Side-chain substitutions in a minibinder against adenylate kinase

The chemical problem at this site on adenylate kinase, from Bacteria candidate phyla, was how to cover a helical surface where nonpolar side chains lie close to polar groups and charges of both signs. A 69-residue minibinder was altered by one substitution at a time, and each mutant was compared with the working design, the best found up to that point. All structures and outcomes here were computed, and none was measured.

Target sequence: MRIILIGAPGSGKSVVSAALTKSLNIPAISIGQKLRELAKSNGSEDAKAARQALNTGELVPDELAVRLLKEELERVKPPKGFILDGLPRTFSEARLIEGMFPVNRVFHLKVSPSIAFQRLMLRGRSDDVPSRIQRRIDIYQENIGEILSFYRSRGLLVEADASSDIQSAAREVMSKLQ

Starting binder sequence: SQERVERAMRKLLELVEKEAAEFPGNEEIQRIAREAAKFDPREVPPGSPALPEFFEDVYEFYQAVRRAQ

Structure prediction before any mutation:
């Protein structure tokens, strides 16, 4: 079972991912977490690219993001599948993923941008300054339409409301696993 | 916590005021900054419906700033 979890920054993806991981007994692969770990590493070009993206709210190149996914899949070798969080972030990445493995389901956590913004500003992480959060949400909004259309056309897309309450969104996702 | 929410709101109001001053002739930015400034951080408890209203105004403010840049 290979599941992609899509949602804006602040949509509650980590809570939903934890619920899916526990229910399905499969690992979660978080590209955002891998980027943060890479950014703390030595001064490689990849580490510099990761730090710059985190500091500005911009996306790393598709090739770096896909390489991180390939490396993590090789390390974990998940026999029952996995939850993918943080990719795709662009339509190009969605096409690359399609060439790597068959996707069984894509869950889209719908959240209004202002609620996502509130959640991140109250969270208080060092990368949660207003202009950076605004940039991350804008990039998500600019790219998400094509990604959703791609998965919808393949019959893979399932949507859940994450605006009112993250725990309700997790329950809705779990109920829609079939 | 009330204190954490109040502190976050106060910091954001300071930033909004500072950044709005960079666009003195932009009516949209100035209007949204004034709407956000109507909220009193001392009077918005964590569960208040005013809290999401405040953050909606701040989000719209930064959208307007981005359009002006």
């Amino acid at each position: 079972m290979r599941i992609i979890l899509i949602g804006a920054p602040g949509s509650g993806k980590s809570v939903v991912s934890a619920a899916l991981t526990k229910s399905l007994n499969i690992p979660a692969i978080s590209i955002g977490q891998k980027l943060r770990e890479l950014a703390k590493s030595n001064g490689s070009e990849d580490a510099k690219a990761a730090r710059q993206a985190l500091n500005t709210g911009e996306l790393v190149p598709d090739e770096l993001a896909v390489r991180l996914l390939k490396e993590e899949l090789e390390r974990v070798k998940p026999p029952k599948g996995f939850i993918l969080d943080g990719l795709p972030r662009t339509f190009s990445e969605a096409r690359l993923i399609e060439g790597m493995f068959p996707v069984n389901r894509v869950f889209h956590l719908k959240v209004s941008p202002s609620i996502a913004f509130q959640r991140l500003m109250l969270r208080g992480r060092s990368d949660d300054v207003p202009s950076r959060i605004q940039r991350r949400i804008d990039i998500y909004q600019e790219n998400i339409g094509e990604i959703l259309s791609f998965y919808r056309s393949r019959g893979l897309l399932v949507e859940a409301d994450a605006s009112s309450d993250i725990q309700s969104a997790a329950r809705e996702v779990m109920s829609k696993l079939q | 916590s009330q204190e954490r929410v109040e502190r976050a709101m106060r910091k954001l109001l300071e930033l909004v005021e500072k950044e709005a001053a960079e666009f003195p002739g932009n009516e949209e930015i100035q209007r949204i900054a004034r709407e956000a400034a109507k909220f009193d951080p001392r009077e918005v408890p964590p569960g208040s419906p005013a809290l999401p209203e405040f953050f909606e105004d701040v989000y719209e403010f930064y959208q307007a700033v981005r359009r002006a840049q």

Residues numbered above 100 belong to the target, and all others to the binder. The starting model met the target through binder helix 1 (including positions 8 and 12) and helix 3 (including positions 52 to 66).

Pro52→Arg replaced a helix 3 residue that only grazed the target's Ile115 and Gln118. Predicted affinity was essentially unchanged, and proline stayed. The arginine lay against Ile115, a contact apparently too peripheral to matter.

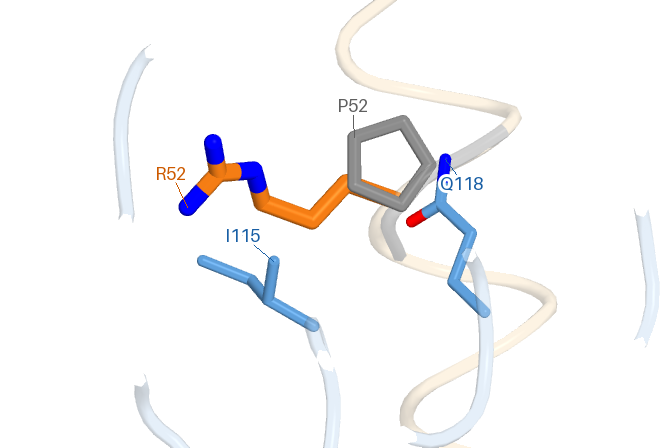
Pro52→Arg near Ile115 and Gln118, with the old side chain in gray, the new one in orange and target residues in blue. Only one of the repeated predictions is pictured each time, with dashes for its possible hydrogen bonds; the text counts only contacts that most of the models share.

Tyr62→Phe removed the hydroxyl from a ring resting on Pro130 and Gln134. The modelled interaction held steady, so tyrosine was retained. Phenylalanine kept only the Pro130 contact, while the backbone of Tyr59 gained a hydrogen bond to Gln134 and its side chain left Ile137. The hydroxyl seemed dispensable.

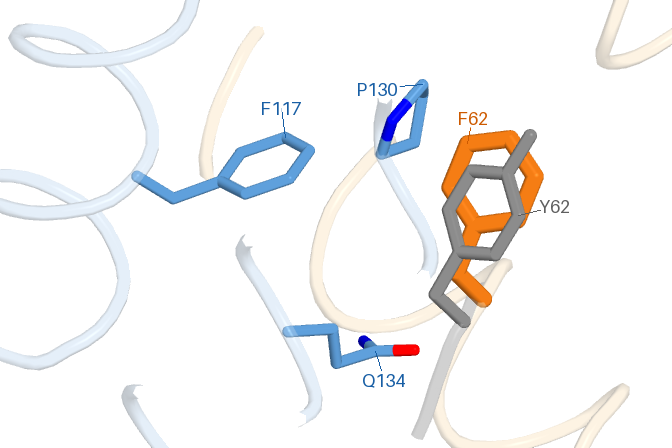
Tyr62→Phe with the target's Phe117, Pro130 and Gln134.

Leu12→Lys put a charge where leucine had packed against Met121 and Pro130. Predicted affinity decreased sharply. The mutant could not be placed on the target with confidence, plausibly because burying an ammonium group among nonpolar side chains is costly.

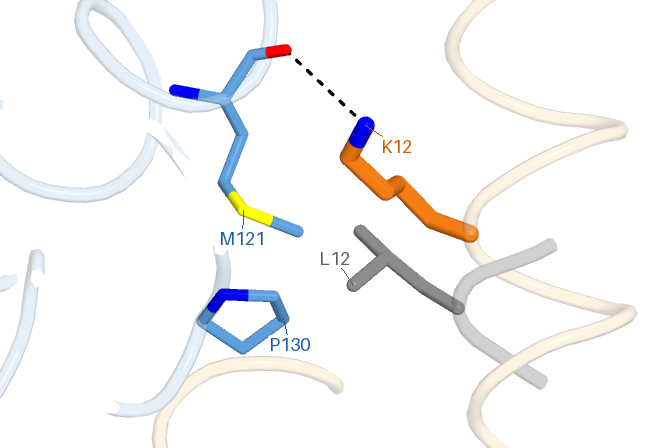
Leu12→Lys with the target's Met121 and Pro130.

Leu12→Phe offered those same target residues a larger nonpolar partner. The modelled interface deteriorated. The ring touched both, but Phe55 and Val58 lost their packing on Phe117. Glu56 traded packing on Ser114 for a hydrogen bond, Val58 reached Met121 and Arg66 met Gln134. The extra bulk may have disturbed the seating of helix 3.

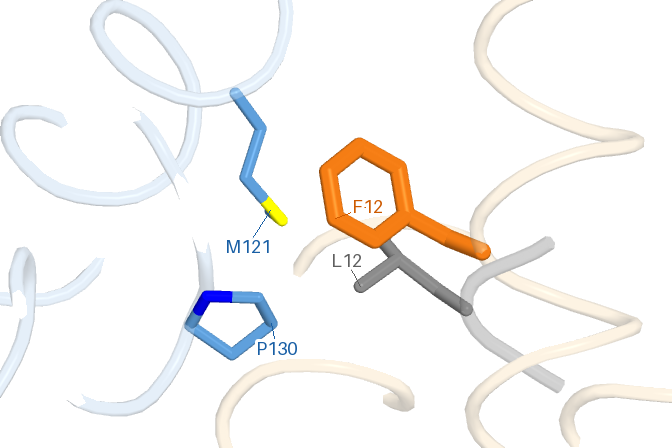
Leu12→Phe beside the target's Met121 and Pro130.

Ala8→Tyr enlarged a helix 1 residue that had just brushed Leu122. The predicted effect was strongly negative. No reliable bound arrangement emerged, so a lack of room for the ring is only a guess.

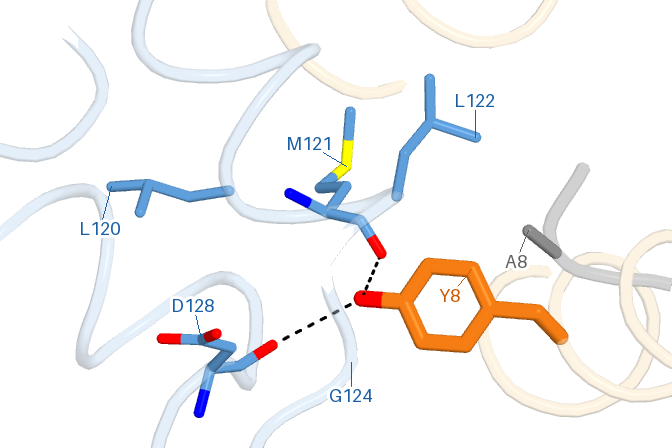
Ala8→Tyr with the target's Leu120, Met121, Leu122, Gly124 and Asp128.

Gln63→Ser shortened a side chain that lay against Gln134 and hydrogen-bonded to it. Predicted affinity increased, and this mutant became the working design. Serine hardly reached Gln134, but Arg66 gained a hydrogen bond to the backbone of Ser131. The smaller residue perhaps let neighboring polar groups settle more comfortably.

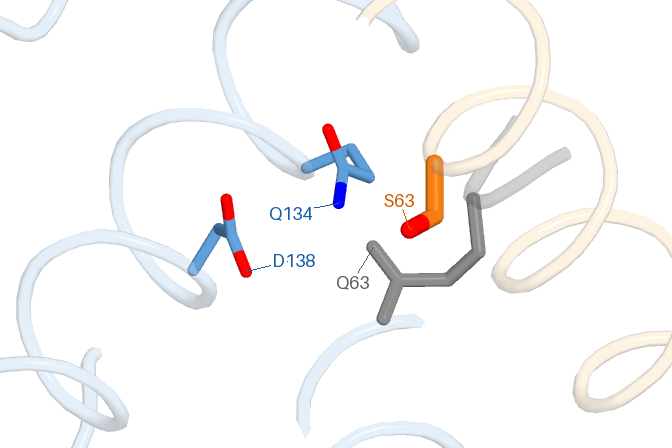
Gln63→Ser with the target's Gln134 and Asp138.

Arg66→Leu removed a side chain that now hydrogen-bonded to Gln134 and the Ser131 backbone, while lying against the like-charged Arg135. The modelled interaction got weaker, and arginine remained. Leucine merely packed on Gln134; Tyr59 picked up Ser114, and Leu51 lost Gln118. Losing the hydrogen bonds probably cost more than relieving the repulsion saved.

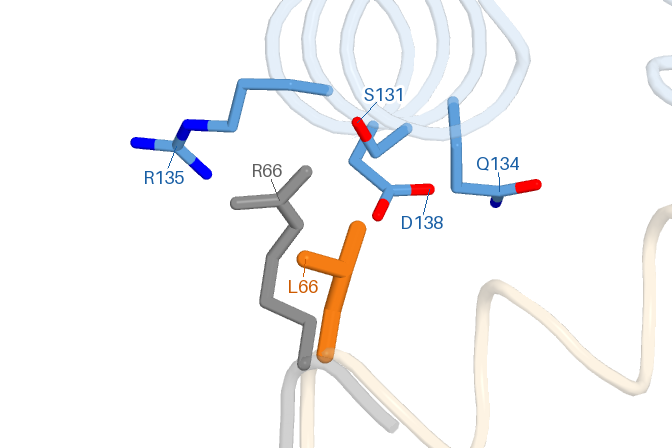
Arg66→Leu among the target's Ser131, Gln134, Arg135 and Asp138.

Tyr59→Arg exchanged a ring that spanned Pro113, Phe117, Gln134 and Ile137 for a flexible cation. The predicted effect was negative. Arginine preserved these contacts except for Ile137. Ser63 gained a hydrogen bond to Gln134, and Arg66 lost its bond to Ser131. This largely nonpolar patch seemed to prefer a broad, uncharged ring.

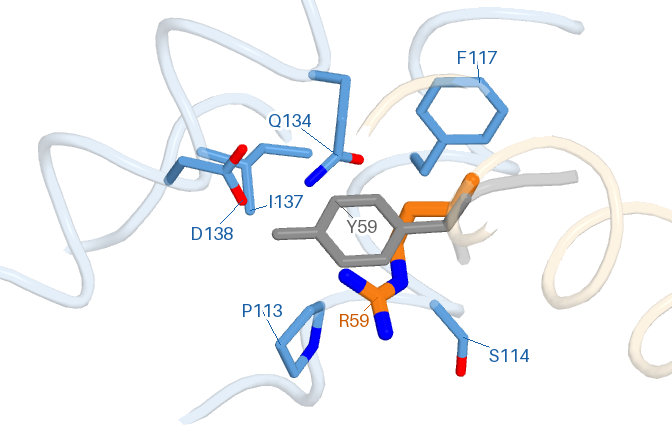
Tyr59→Arg with the target's Pro113, Phe117, Gln134 and Ile137.

Glu56→Lys reversed the charge of a residue resting on Ser114. The modelled interface improved, and lysine joined Ser63 in the working design. It rested on Ser114 just as glutamate had, so the contacts did not explain the gain. Longer-range electrostatics may have contributed.

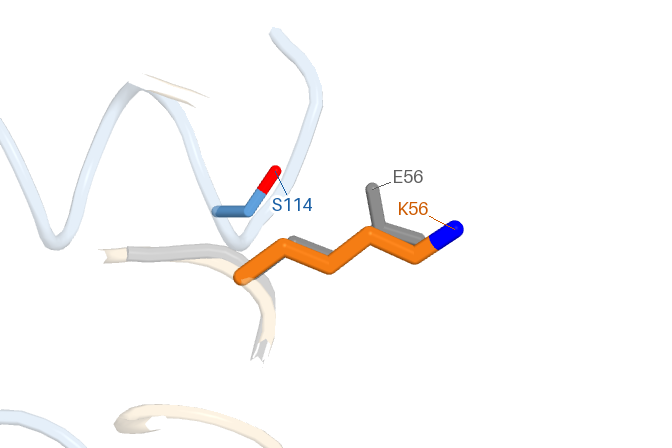
Glu56→Lys next to the target's Ser114.

Tyr62→His placed a smaller, more polar ring where tyrosine now covered Pro130, Ser131 and Gln134. Predicted affinity decreased. Histidine held only Gln134, and Arg66 lost its hydrogen bond to Gln134 and its packing on Arg135. New contacts from Leu12 to Phe117 and from Tyr59 to Ser114 and Asp138 did not compensate. Uncovering Pro130, which phenylalanine had still reached, was a likely cause.

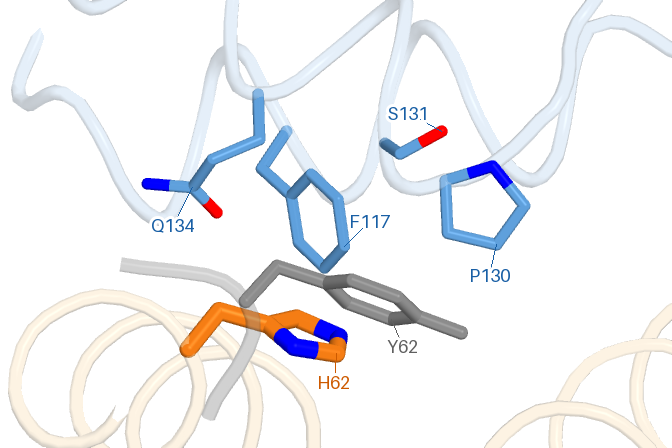
Tyr62→His with the target's Phe117, Pro130, Ser131 and Gln134.

Tyr59→Glu brought an acid into the ring's place against Pro113, Phe117, Gln134 and Ile137. The modelled interaction became much weaker. Glutamate added Ser114 and a hydrogen bond to Gln134 but missed Ile137, and Arg66 lost its own bond to Gln134. Both charges had now fared poorly here, the negative one perhaps more so because Asp138 lay nearby.

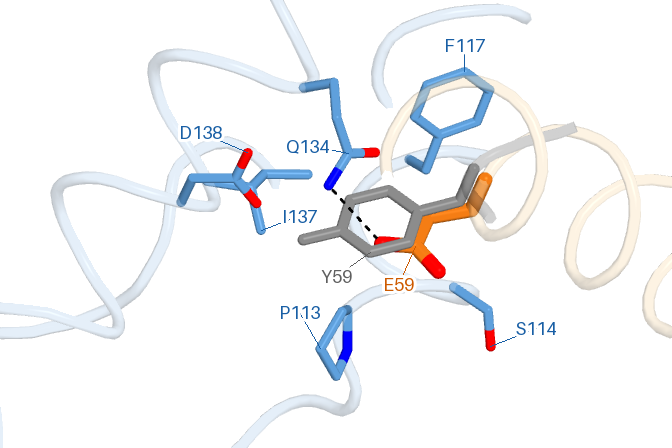
Tyr59→Glu with the target's Pro113, Ser114, Phe117, Gln134, Ile137 and Asp138.

Phe55→Tyr added a hydroxyl to a ring nestled among Phe117, Gln118, Met121 and Leu122. Predicted affinity went down. The contacts were the same and gave no explanation, though a hydroxyl shielded from water without a bonding partner would carry a penalty.

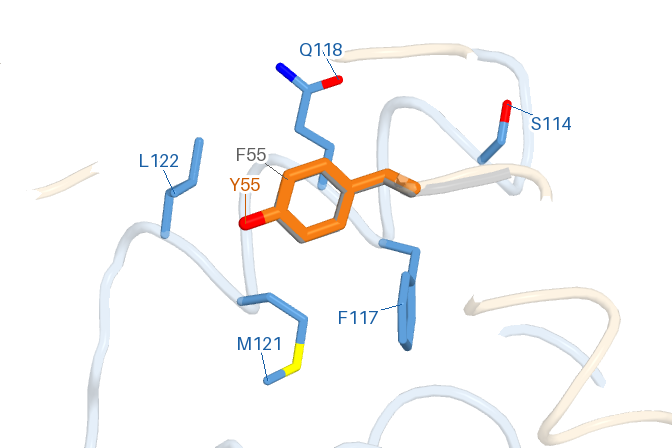
Phe55→Tyr with the target's Phe117, Gln118, Met121 and Leu122.

Pro52→Gln introduced a neutral amide at the position that skimmed Ile115 and Gln118. The predicted effect was neutral, and proline again stayed. Glutamine made only glancing contact with Gln118, and Leu12 slipped off Met121. As with arginine, little seemed to depend on this side chain.

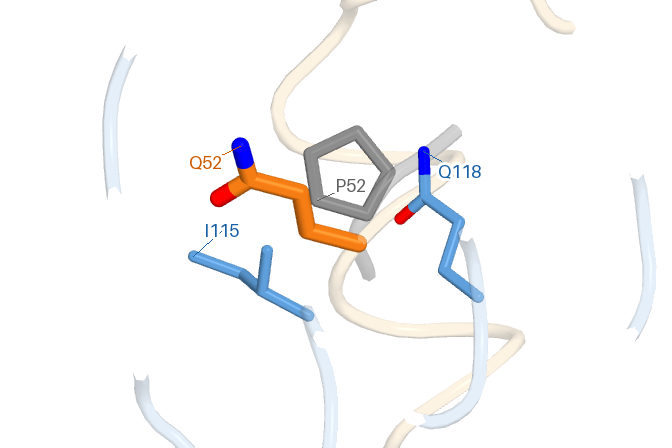
Pro52→Gln near the target's Ile115 and Gln118.

Phe55→Ser took away the ring that lay against Phe117, Gln118, Met121 and Leu122. The modelled interface deteriorated severely. Serine touched only Gln118, forming a hydrogen bond, while Arg66 lost its bond to Gln134. A small polar group apparently could not replace the burial of so much nonpolar surface.

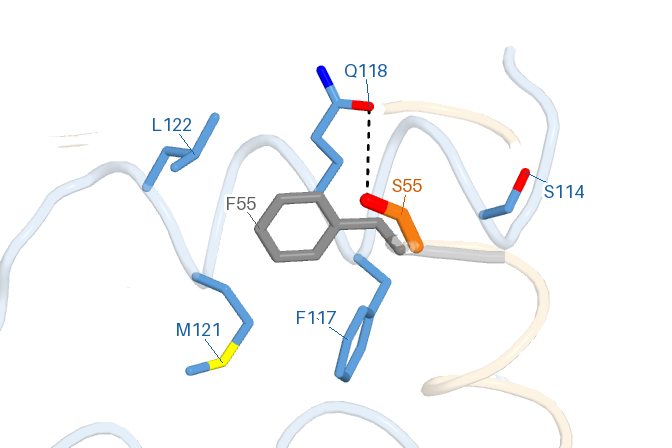
Phe55→Ser with the target's Phe117, Gln118, Met121 and Leu122.

Arg66→Leu was tested again, now with Lys56 present. In this model arginine hydrogen-bonded to Gln134, lay against Arg135 and formed a salt bridge with Asp138. Once more, predicted affinity decreased. Leucine packed only on Gln134, and although Tyr59 reached Ser114 and Ser63 bonded to Gln134, a hydrocarbon seemed ill suited to these polar surroundings.

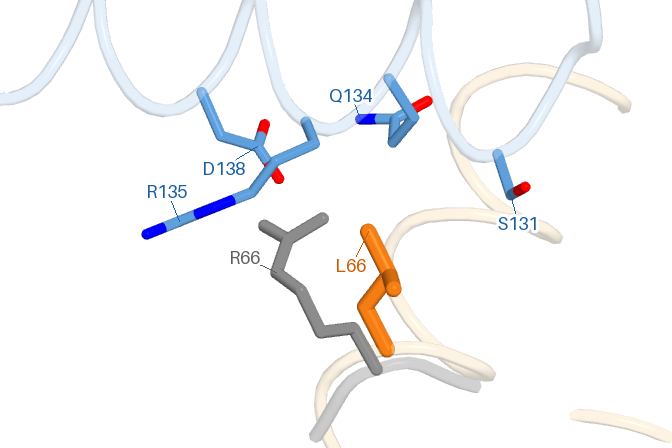
Arg66→Leu in the Lys56 background, with the target's Ser131, Gln134, Arg135 and Asp138.

Arg66→Asp reversed the charge facing Gln134, Arg135 and Asp138. The modelled interaction got stronger, and aspartate entered the working design. It kept a hydrogen bond to Gln134 and formed a salt bridge with Arg135, at the price of sitting near the like-charged Asp138. Tyr59 and Ser63 both gained hydrogen bonds to Asp138, and Tyr59 also packed on it. Either charge thus found a partner here, but the short acid may have freed Asp138 for other binder residues.

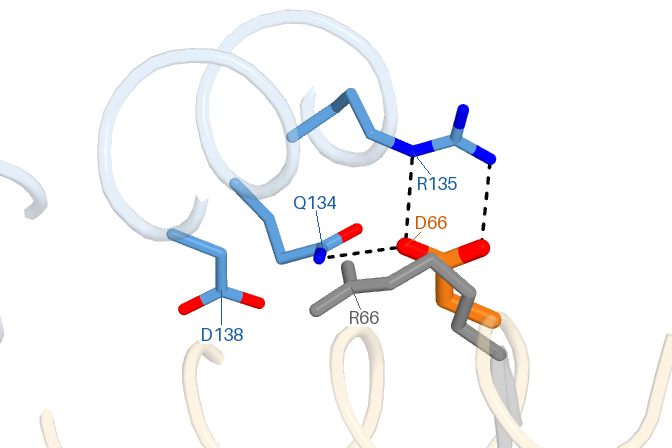
Arg66→Asp with the target's Gln134, Arg135 and Asp138.

Tyr62→Ile substituted a branched aliphatic group for the ring over Pro130, Ser131 and Gln134. Predicted affinity decreased steeply. Isoleucine touched Phe117, Pro130 and Gln134 but not Ser131. Tyr59 stopped packing on Asp138, and the hydrogen bonds from Ser63 to Asp138 and from Asp66 to Gln134 disappeared. Touching Pro130 was evidently not enough, and a flat ring may help keep this end of the helix aligned.

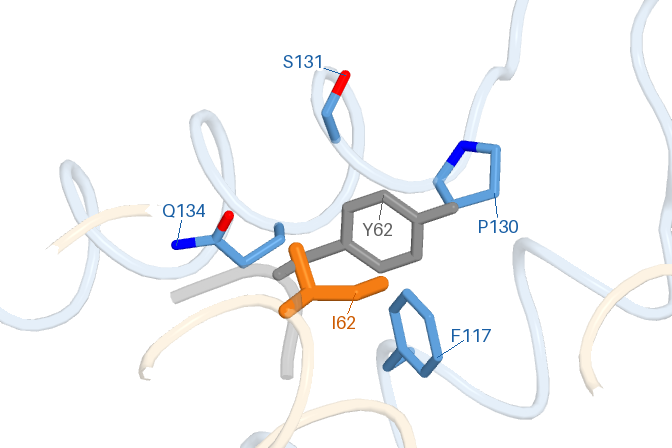
Tyr62→Ile with the target's Phe117, Pro130, Ser131 and Gln134.

Leu12→Phe was revisited in the current working design, where leucine touched only Pro130. The predicted effect was again negative. Phenylalanine reached Met121 as well, but Leu15 lost its contact with Pro130, consistent with the larger ring crowding its neighbors.

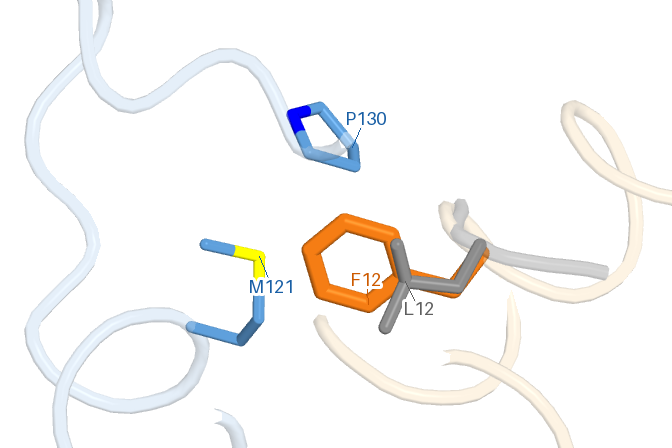
Leu12→Phe in the Lys56, Ser63 and Asp66 background, with the target's Met121 and Pro130.

The best design overall carried Gln63→Ser, Glu56→Lys and Arg66→Asp. Its predicted affinity was far higher than that of the starting binder, and its interface was modelled with confidence.

Final binder sequence: SQERVERAMRKLLELVEKEAAEFPGNEEIQRIAREAAKFDPREVPPGSPALPEFFKDVYEFYSAVDRAQ

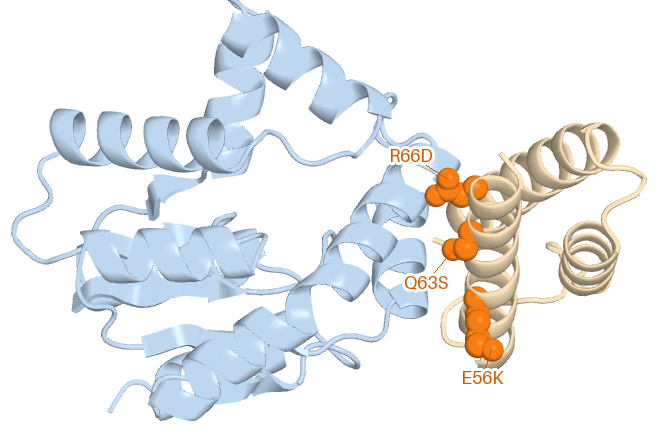
The final complex, with the target in pale blue, the binder in pale orange and side chains that differ from the start as orange spheres.

For this target, the predictions favored a nonpolar core built on Phe55 against Phe117, Met121 and Leu122, Tyr59 across Pro113, Phe117 and Ile137, and tyrosine or phenylalanine at 62 over Pro130, supported by Leu12. At the polar edge they favored a small serine at 63 and an aspartate at 66 paired with Arg135, leaving Asp138 to accept hydrogen bonds from Tyr59 and Ser63. Lysine was preferred to glutamate at 56, while position 52 tolerated both replacements tried. They argued against charge at 12 or 59, bulky rings at 8 or 12, hydroxyl-bearing residues at 55, histidine or isoleucine at 62, and leucine at 66.